The target is a DUF4442 domain-containing protein from Flavobacteriales: MDHERGRHAIPSRGASWRRSIGPGVKTGALFQRALQSARSGRLTMFSRLMQEVVPFNRPHRIRVVDLSADQCKVLLPWRRRNLNHVGTMHACALATAAEYASGLCLLNAMEHQQVRLVMANLNITYPRRAQSACTAVAKLDSQHLADILAQLDKEGRGAFVLKAQVKNADNEVVASAEITWHLKRLSA

The starting design is a 65-residue minibinder: GSYTPEQVEAMLDALDRVDEAVRAYKHDNAGDSKARRDSIEALGIISDLSDELDDMQEAAEAAAR

Structure prediction before any mutation:
């Protein structure tokens, strides 16, 4: 039913959903070392270190090309490993780039806070086939960040939706995503 | 000269295999600080070459469009 469908799709309440969502990405020492590289202008080093933090992404060779206070941009290269059986960009490679940009955008905004970030939902549409390398961009404006921080201060955790767009080499949108991130403050 | 898309893909596949080998070497020699430093340097070179080949492939595909 319309008003209940989203709520009824959610797993059992309480602590069990936390166990069902696995461990997620922690902001440990390796990630903090990676962030230092990015803030020193060494995004190639950051991208390489993040392949250790998120090994799932390593075969896709996703390159972080911008990581600023309110934006993350990643490049999904045109190579066979990222293509589907008809020679266009695989929908799941596009999804991976989109969620990666959105997660990094959020993690970078958390700066020195110890947090756990886990994707709870990915809603994505594909208005065009992608026949080139693609760039995924996620943004987090200052008001949205302030709201997130306020909830973390009050509740220690929350669920937050970020958007990401993926564009081809001609700057046309090939994927549009909304990603729900579960974020939990650690060790306090 | 110029490379075909098939040749570039073959080079990218080879670099992926070398990357895996260097990572295995790094893991197997985790207690050796020289092996670790050399492995990190090699992975950086592999990453730079992969980026150049990815850029070359995109430029070739753009020209063909």
């Amino acid at each position: 039913m319309d008003h209940e469908r989203g709520r009824h799709a959610i797993p059992s309440r309480g602590a069990s959903w936390r166990r069902s969502i696995g461990p997620g990405v922690k902001t440990g020492a390796l990630f903090q070392r990676a962030l230092q590289s990015a803030r020193s202008g060494r995004l190639t080093m950051f991208s390489r270190l993040m392949q250790e933090v998120v090994p799932f992404n390593r075969p896709h060779r996703i390159r972080v090309v911008d990581l600023s206070a309110d934006q993350c941009k990643v490049l999904l290269p045109w190579r066979r490993r990222n293509l589907n059986h008809v020679g266009t960009m695989h929908a799941c490679a596009l999804a991976t780039a989109a969620e990666y940009a959105s997660g990094l955008c959020l993690l970078n905004a958390m700066e020195h806070q110890q947090v756990r970030l886990v994707m709870a939902n990915l809603n994505i549409t594909y208005p065009r086939r992608a026949q080139s390398a693609c760039t995924a961009v996620a943004k987090l404006d200052s008001q949205h960040l302030a709201d997130i921080l306020a909830q973390l201060d009050k509740e220690g955790r929350g669920a937050f939706v970020l958007k990401a767009q993926v564009k081809n080499a001609d700057n046309e949108v090939v994927a549009s995503a909304e990603i729900t991130w579960h974020l939990k403050r650690l060790s306090a | 000269g110029s490379y075909t898309p098939e040749q570039v893909e073959a080079m990218l596949d080879a670099l992926d295999r070398v990357d895996e080998a260097v990572r295995a070497y790094k893991h197997d020699n985790a207690g050796d600080s020289k092996a670790r430093r050399d492995s990190i340097e090699a992975l950086g070179i592999i990453s730079d070459l992969s980026d150049e080949l990815d850029d070359m492939q995109e430029a070739a595909e753009a020209a063909a469009r």

The target site is rich in arginine, with R61 and R63 on a strand and R79, R80 and R81 where a loop runs into a helix. Beside them, L75, P77 and W78 offer nonpolar surface. The binder lays two helices across this site. Every structure here is modeled, and every verdict on binding is a prediction from those models, not a measurement.

Problem: What would you expect from applying D54W and E61W to the starting design, our first reference?

Solution: Expect weaker binding. On helix 2, D54 forms a salt bridge with target R79 and rests against P77, while E61 meets target W78. The mutant cannot be placed reliably, perhaps because of the lost charge or added bulk.

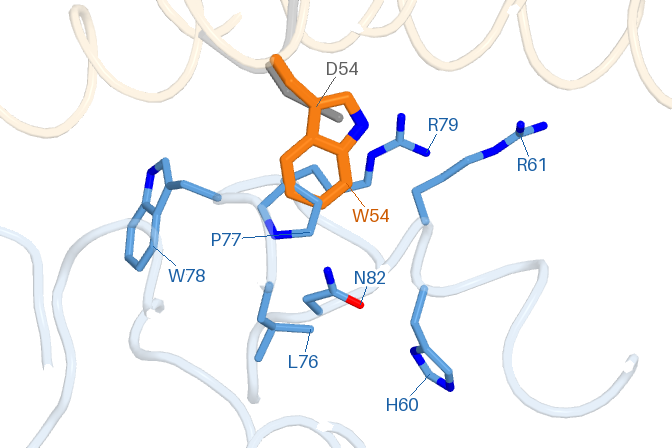
D54W laid onto the reference pose near target P77 and R79, with the old side chain gray, the new one orange and target residues blue. Each close-up shows one of several predicted models, with close polar atoms joined by dashes; only those that persist from model to model count as bonds in the text.

Problem: Do E9Y and R23Q help or hurt?

Solution: Neither, in the prediction. On helix 1, Y9 trades a salt bridge with target R80 for broader packing that includes W78, R79 and L83. Q23 gives up polar links to target Q51 and E52, but no longer puts a positive charge beside R58. Gains and losses may cancel, and the reference stays.

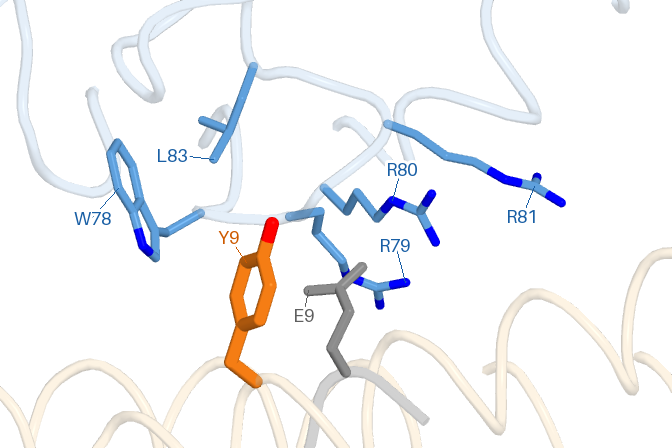
E9Y beside target W78, R79, R80 and L83.

Problem: Is the mutant with D51F and E61Q worse at binding than the reference?

Solution: No, it is predicted to be better. On helix 2, F51 loses the aspartate's salt bridge to target R63 but still lies against that arginine, and reaches target T44 and S47. Q61 keeps its contact with target W78. The ring's wider packing is a plausible cause, though neither mutation is tested alone. Both carry forward.

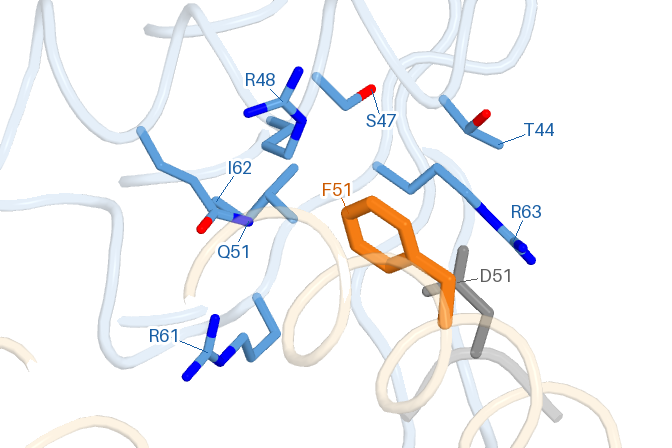
D51F among target T44, S47 and R63.

Problem: Do D19S and E58D leave the target bound more firmly?

Solution: No, less firmly, as modeled. Serine on helix 1 cannot replace D19's salt bridge to target R61. On helix 2, D58 gains a hydrogen bond to the backbone of target W78, but D54 switches from target R79 to R61, which binder D16 releases. The reshuffled charges seem a poor trade.

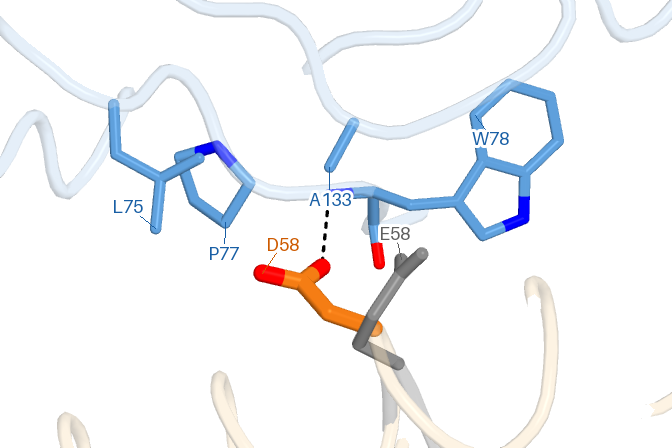
E58D near target P77, W78 and A133, with the old binder laid onto the new pose.

Problem: What should we expect from D55S, Q61I and R65K?

Solution: Weaker binding is predicted, with no dependable pose. In the reference, D55 on helix 2 pairs with target R63, Q61 leans on target W78, and the terminal R65 has no steady partner. Removing the acid is a reasonable suspect.

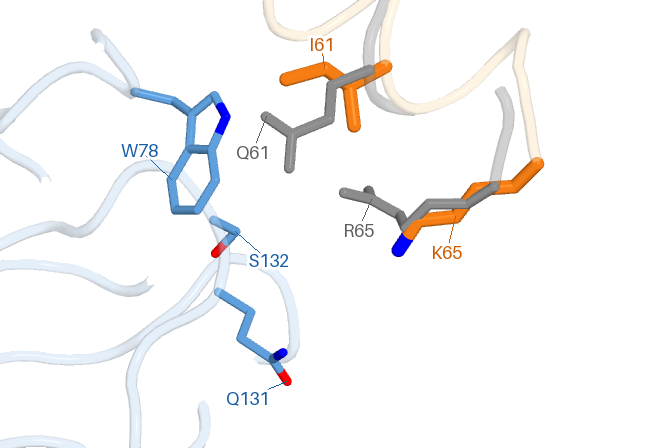
Q61I and R65K near target W78, Q131 and S132.

Problem: Do E9D, D13E and S50Y help or hurt?

Solution: They hurt predicted binding badly. The reference's E9 and D13 pair with target R80, and S50 on helix 2 hydrogen-bonds to target R79. The mutant keeps its charges yet finds no convincing fit, so the acids' reach or the tyrosine's size may be the trouble.

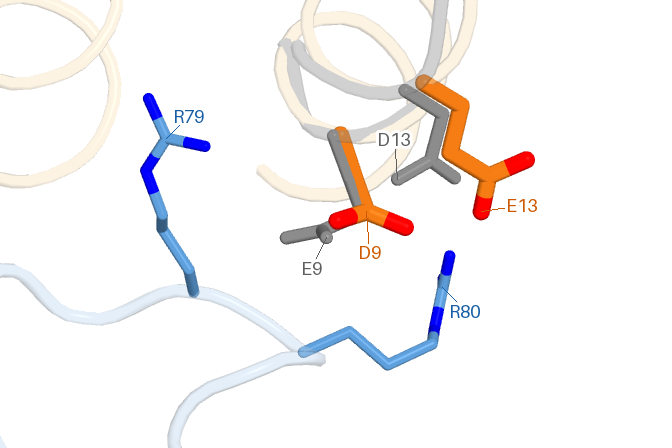
E9D and D13E laid onto the reference pose beside target R79 and R80.

Problem: Is the mutant with D16T and D48K a worse binder than the reference?

Solution: Yes, far worse in the prediction, and its placement is uncertain. D16 on helix 1 bridges target R61, R79 and R81, whereas D48 on helix 2 only grazes target T44. Both mutations make the binder less negative, which probably suits this arginine-rich surface poorly.

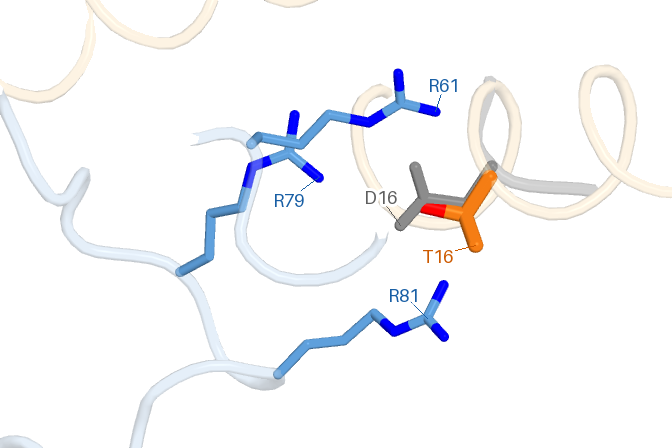
D16T laid onto the reference pose among target R61, R79 and R81.

Problem: Would E9I, D55S and E58D give a firmer hold on the target?

Solution: No, the modeled hold is looser. I9 still touches target R80 but loses the polar bonds, S55 lets go of target R63, and D58 only brushes target A133. The binder also shifts, taking F51 off target T44 and S47. Any of these losses could contribute.

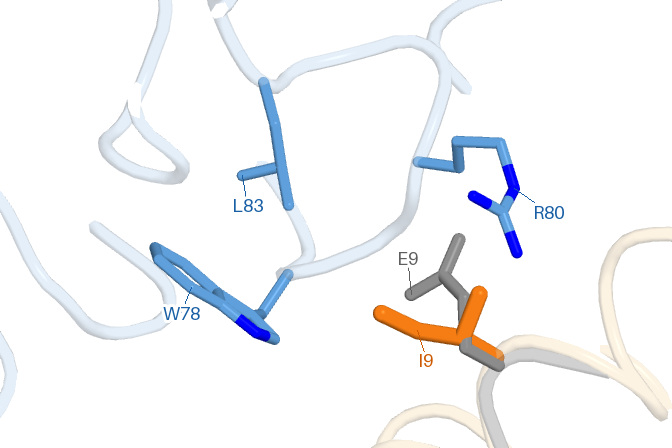
E9I near target W78, R80 and L83, with the old binder laid onto the new pose.

Problem: What would you expect from E9L and L12Q?

Solution: Expect much stronger binding. L9 exchanges the salt bridge to target R80 for packing along W78, R79 and R80. One helical turn away, Q12 keeps the old leucine's contact with target R79 and adds a hydrogen bond to the W78 backbone. This stretch seems to welcome nonpolar contact on its side chains and a polar partner for its backbone. The mutant becomes the reference.

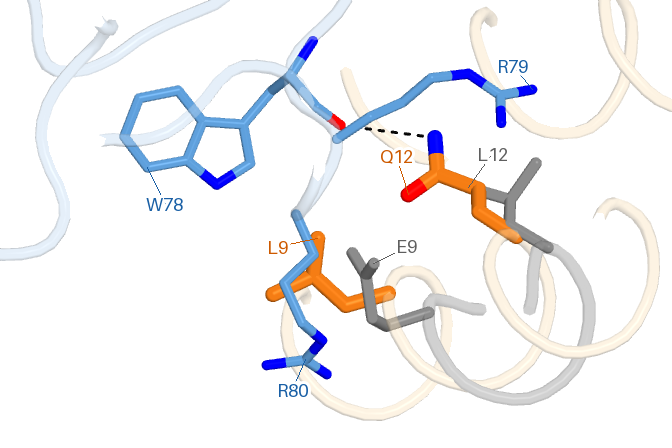
E9L and L12Q against target W78, R79 and R80.

Problem: Do F51L and D54F help or hurt?

Solution: They hurt a great deal, in the model. The smaller L51 no longer reaches target S47. F54 nestles against target R63, L75 and P77, but target R79 loses both its salt bridge to this position and its hydrogen bond to binder S50. Extra packing apparently cannot make up the difference.

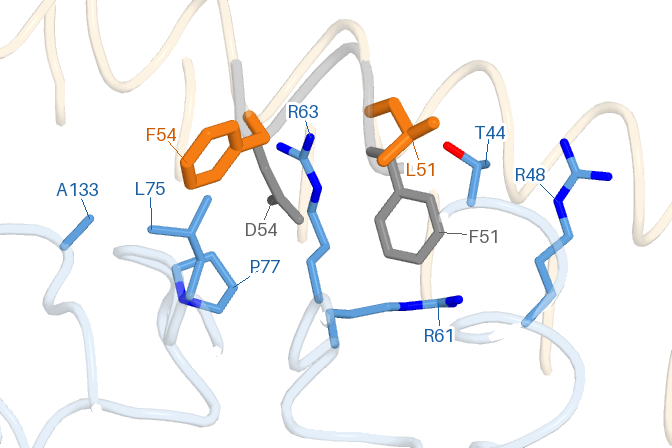
F51L and D54F near target T44, R63, L75 and P77.

Problem: Does the mutant with Q12Y and R65Q bind worse than the reference?

Solution: Yes, it is predicted to be far worse, with no trustworthy pose. The mutations remove the glutamine that bonds to the backbone of target W78 and the arginine that, in this reference, pairs with target D170. Tyrosine may also crowd the loop.

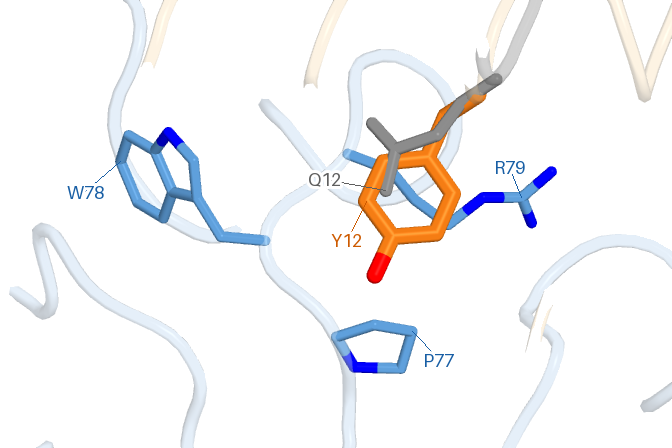
Q12Y beside target P77, W78 and R79.

Problem: I'm curious: do G1M, A10D and E58I leave the target more firmly bound?

Solution: Yes, more firmly, by prediction. Where alanine only skimmed target R80, D10 on helix 1 forms a salt bridge. I58 keeps contact with target L75, now with a matching nonpolar side chain, but leaves A133. M1, like the glycine before it, has no lasting contact, so the other mutations are likelier contributors. All three carry forward.

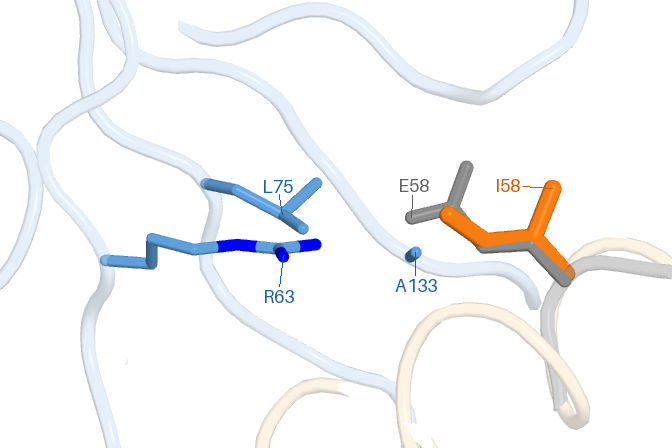
E58I near target R63, L75 and A133.

Problem: What would you expect if L9E and R23K were applied?

Solution: Expect weaker binding. E9 regains its salt bridge to target R80 and hydrogen-bonds to W78, but stops packing against R79, and binder E6 loses its own pairing with target R80. K23 drops the salt bridge to target E52 while staying near the positive R58. Another acid may add little here, and the lysine may keep repulsion without compensation.

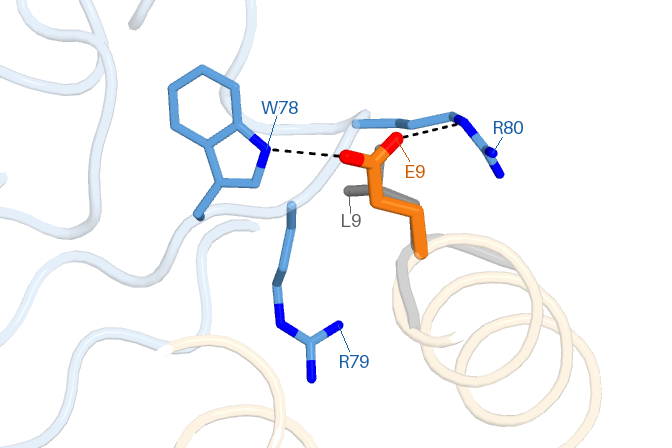
L9E beside target W78, R79 and R80.

Problem: Do F51E, D54S and R65L help or hurt?

Solution: They sharply weaken predicted binding. E51 touches target R63 but misses T44 and S47. S54 and L65 cannot form the salt bridges to target R79 and D170, respectively, and binder S50 loses its hydrogen bond to target R79. The losses in packing and charge pairing probably add up.

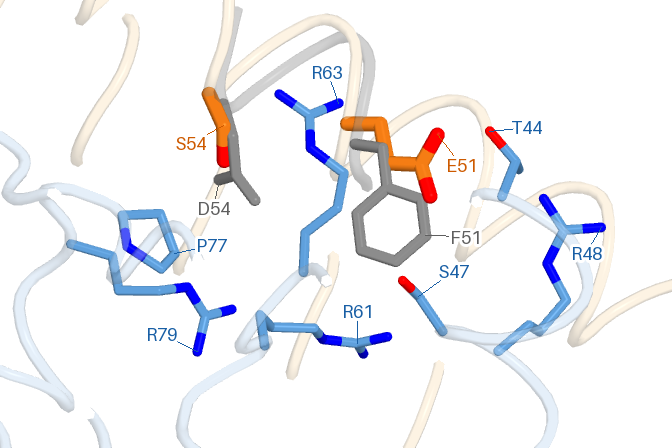
F51E and D54S near target T44, S47, R63, P77 and R79.

Problem: Is the mutant with Q12W and S50Q worse at binding than the reference?

Solution: Yes, far worse, as computed. W12 lies against target R61, P77 and R79 but lacks the hydrogen bond to the W78 backbone. Q50 leaves target R79 for R61, and binder D54 loses its salt bridge. The larger side chains seem to disrupt the polar network around the loop, and the reference stays.

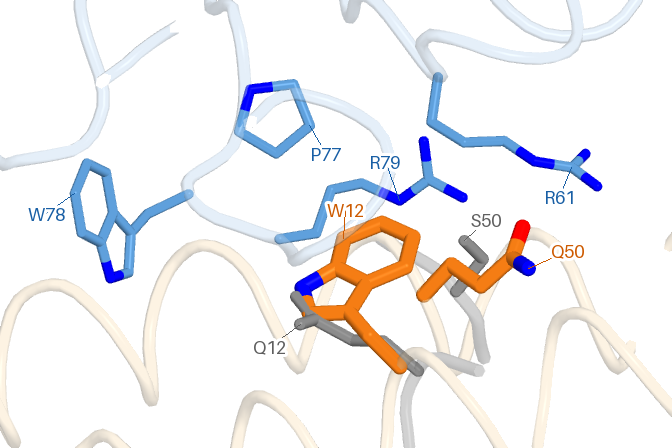
Q12W and S50Q among target R61, P77, W78 and R79.

The best design of the series carries G1M, E9L, A10D, L12Q, D51F, E58I and E61Q, and is predicted to bind far better than the start: MSYTPEQVLDMQDALDRVDEAVRAYKHDNAGDSKARRDSIEALGIISDLSFELDDMQIAAQAAAR

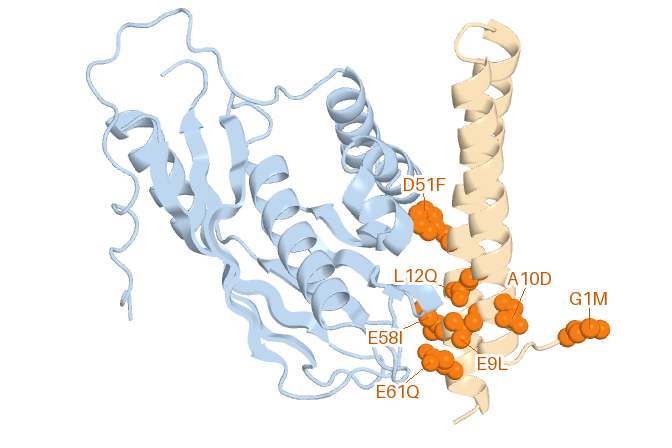
The final complex, with the target pale blue, the binder pale orange and side chains that differ from the start as orange spheres.

So what does this target want? Since the mutations come in groups, each position's role is an inference. The predictions favor acids facing the target's arginines: binder E6, D10 and D13 at R80, D16 at R61 and R79, D19 at R61, E20 at R81, D54 at R79 and D55 at R63. Binder R23 and R65 answer the target's own acids, E52 and D170.

Around those charges, the models favor selective packing: leucine at 9 along target W78 through R80, phenylalanine at 51 across target T44, S47 and R63, and perhaps isoleucine at 58 on target L75. They also favor modest polar side chains at the loop, with glutamine at 12 for the backbone of target W78 and serine at 50 for target R79.

The predictions argue against large side chains at 50, aromatic rings at 12 or 54, and stripping the acids from 16, 19, 54 or 55. Above all, keep target R79 paired: every mutant that removes D54 or breaks its salt bridge to that arginine is predicted to bind worse.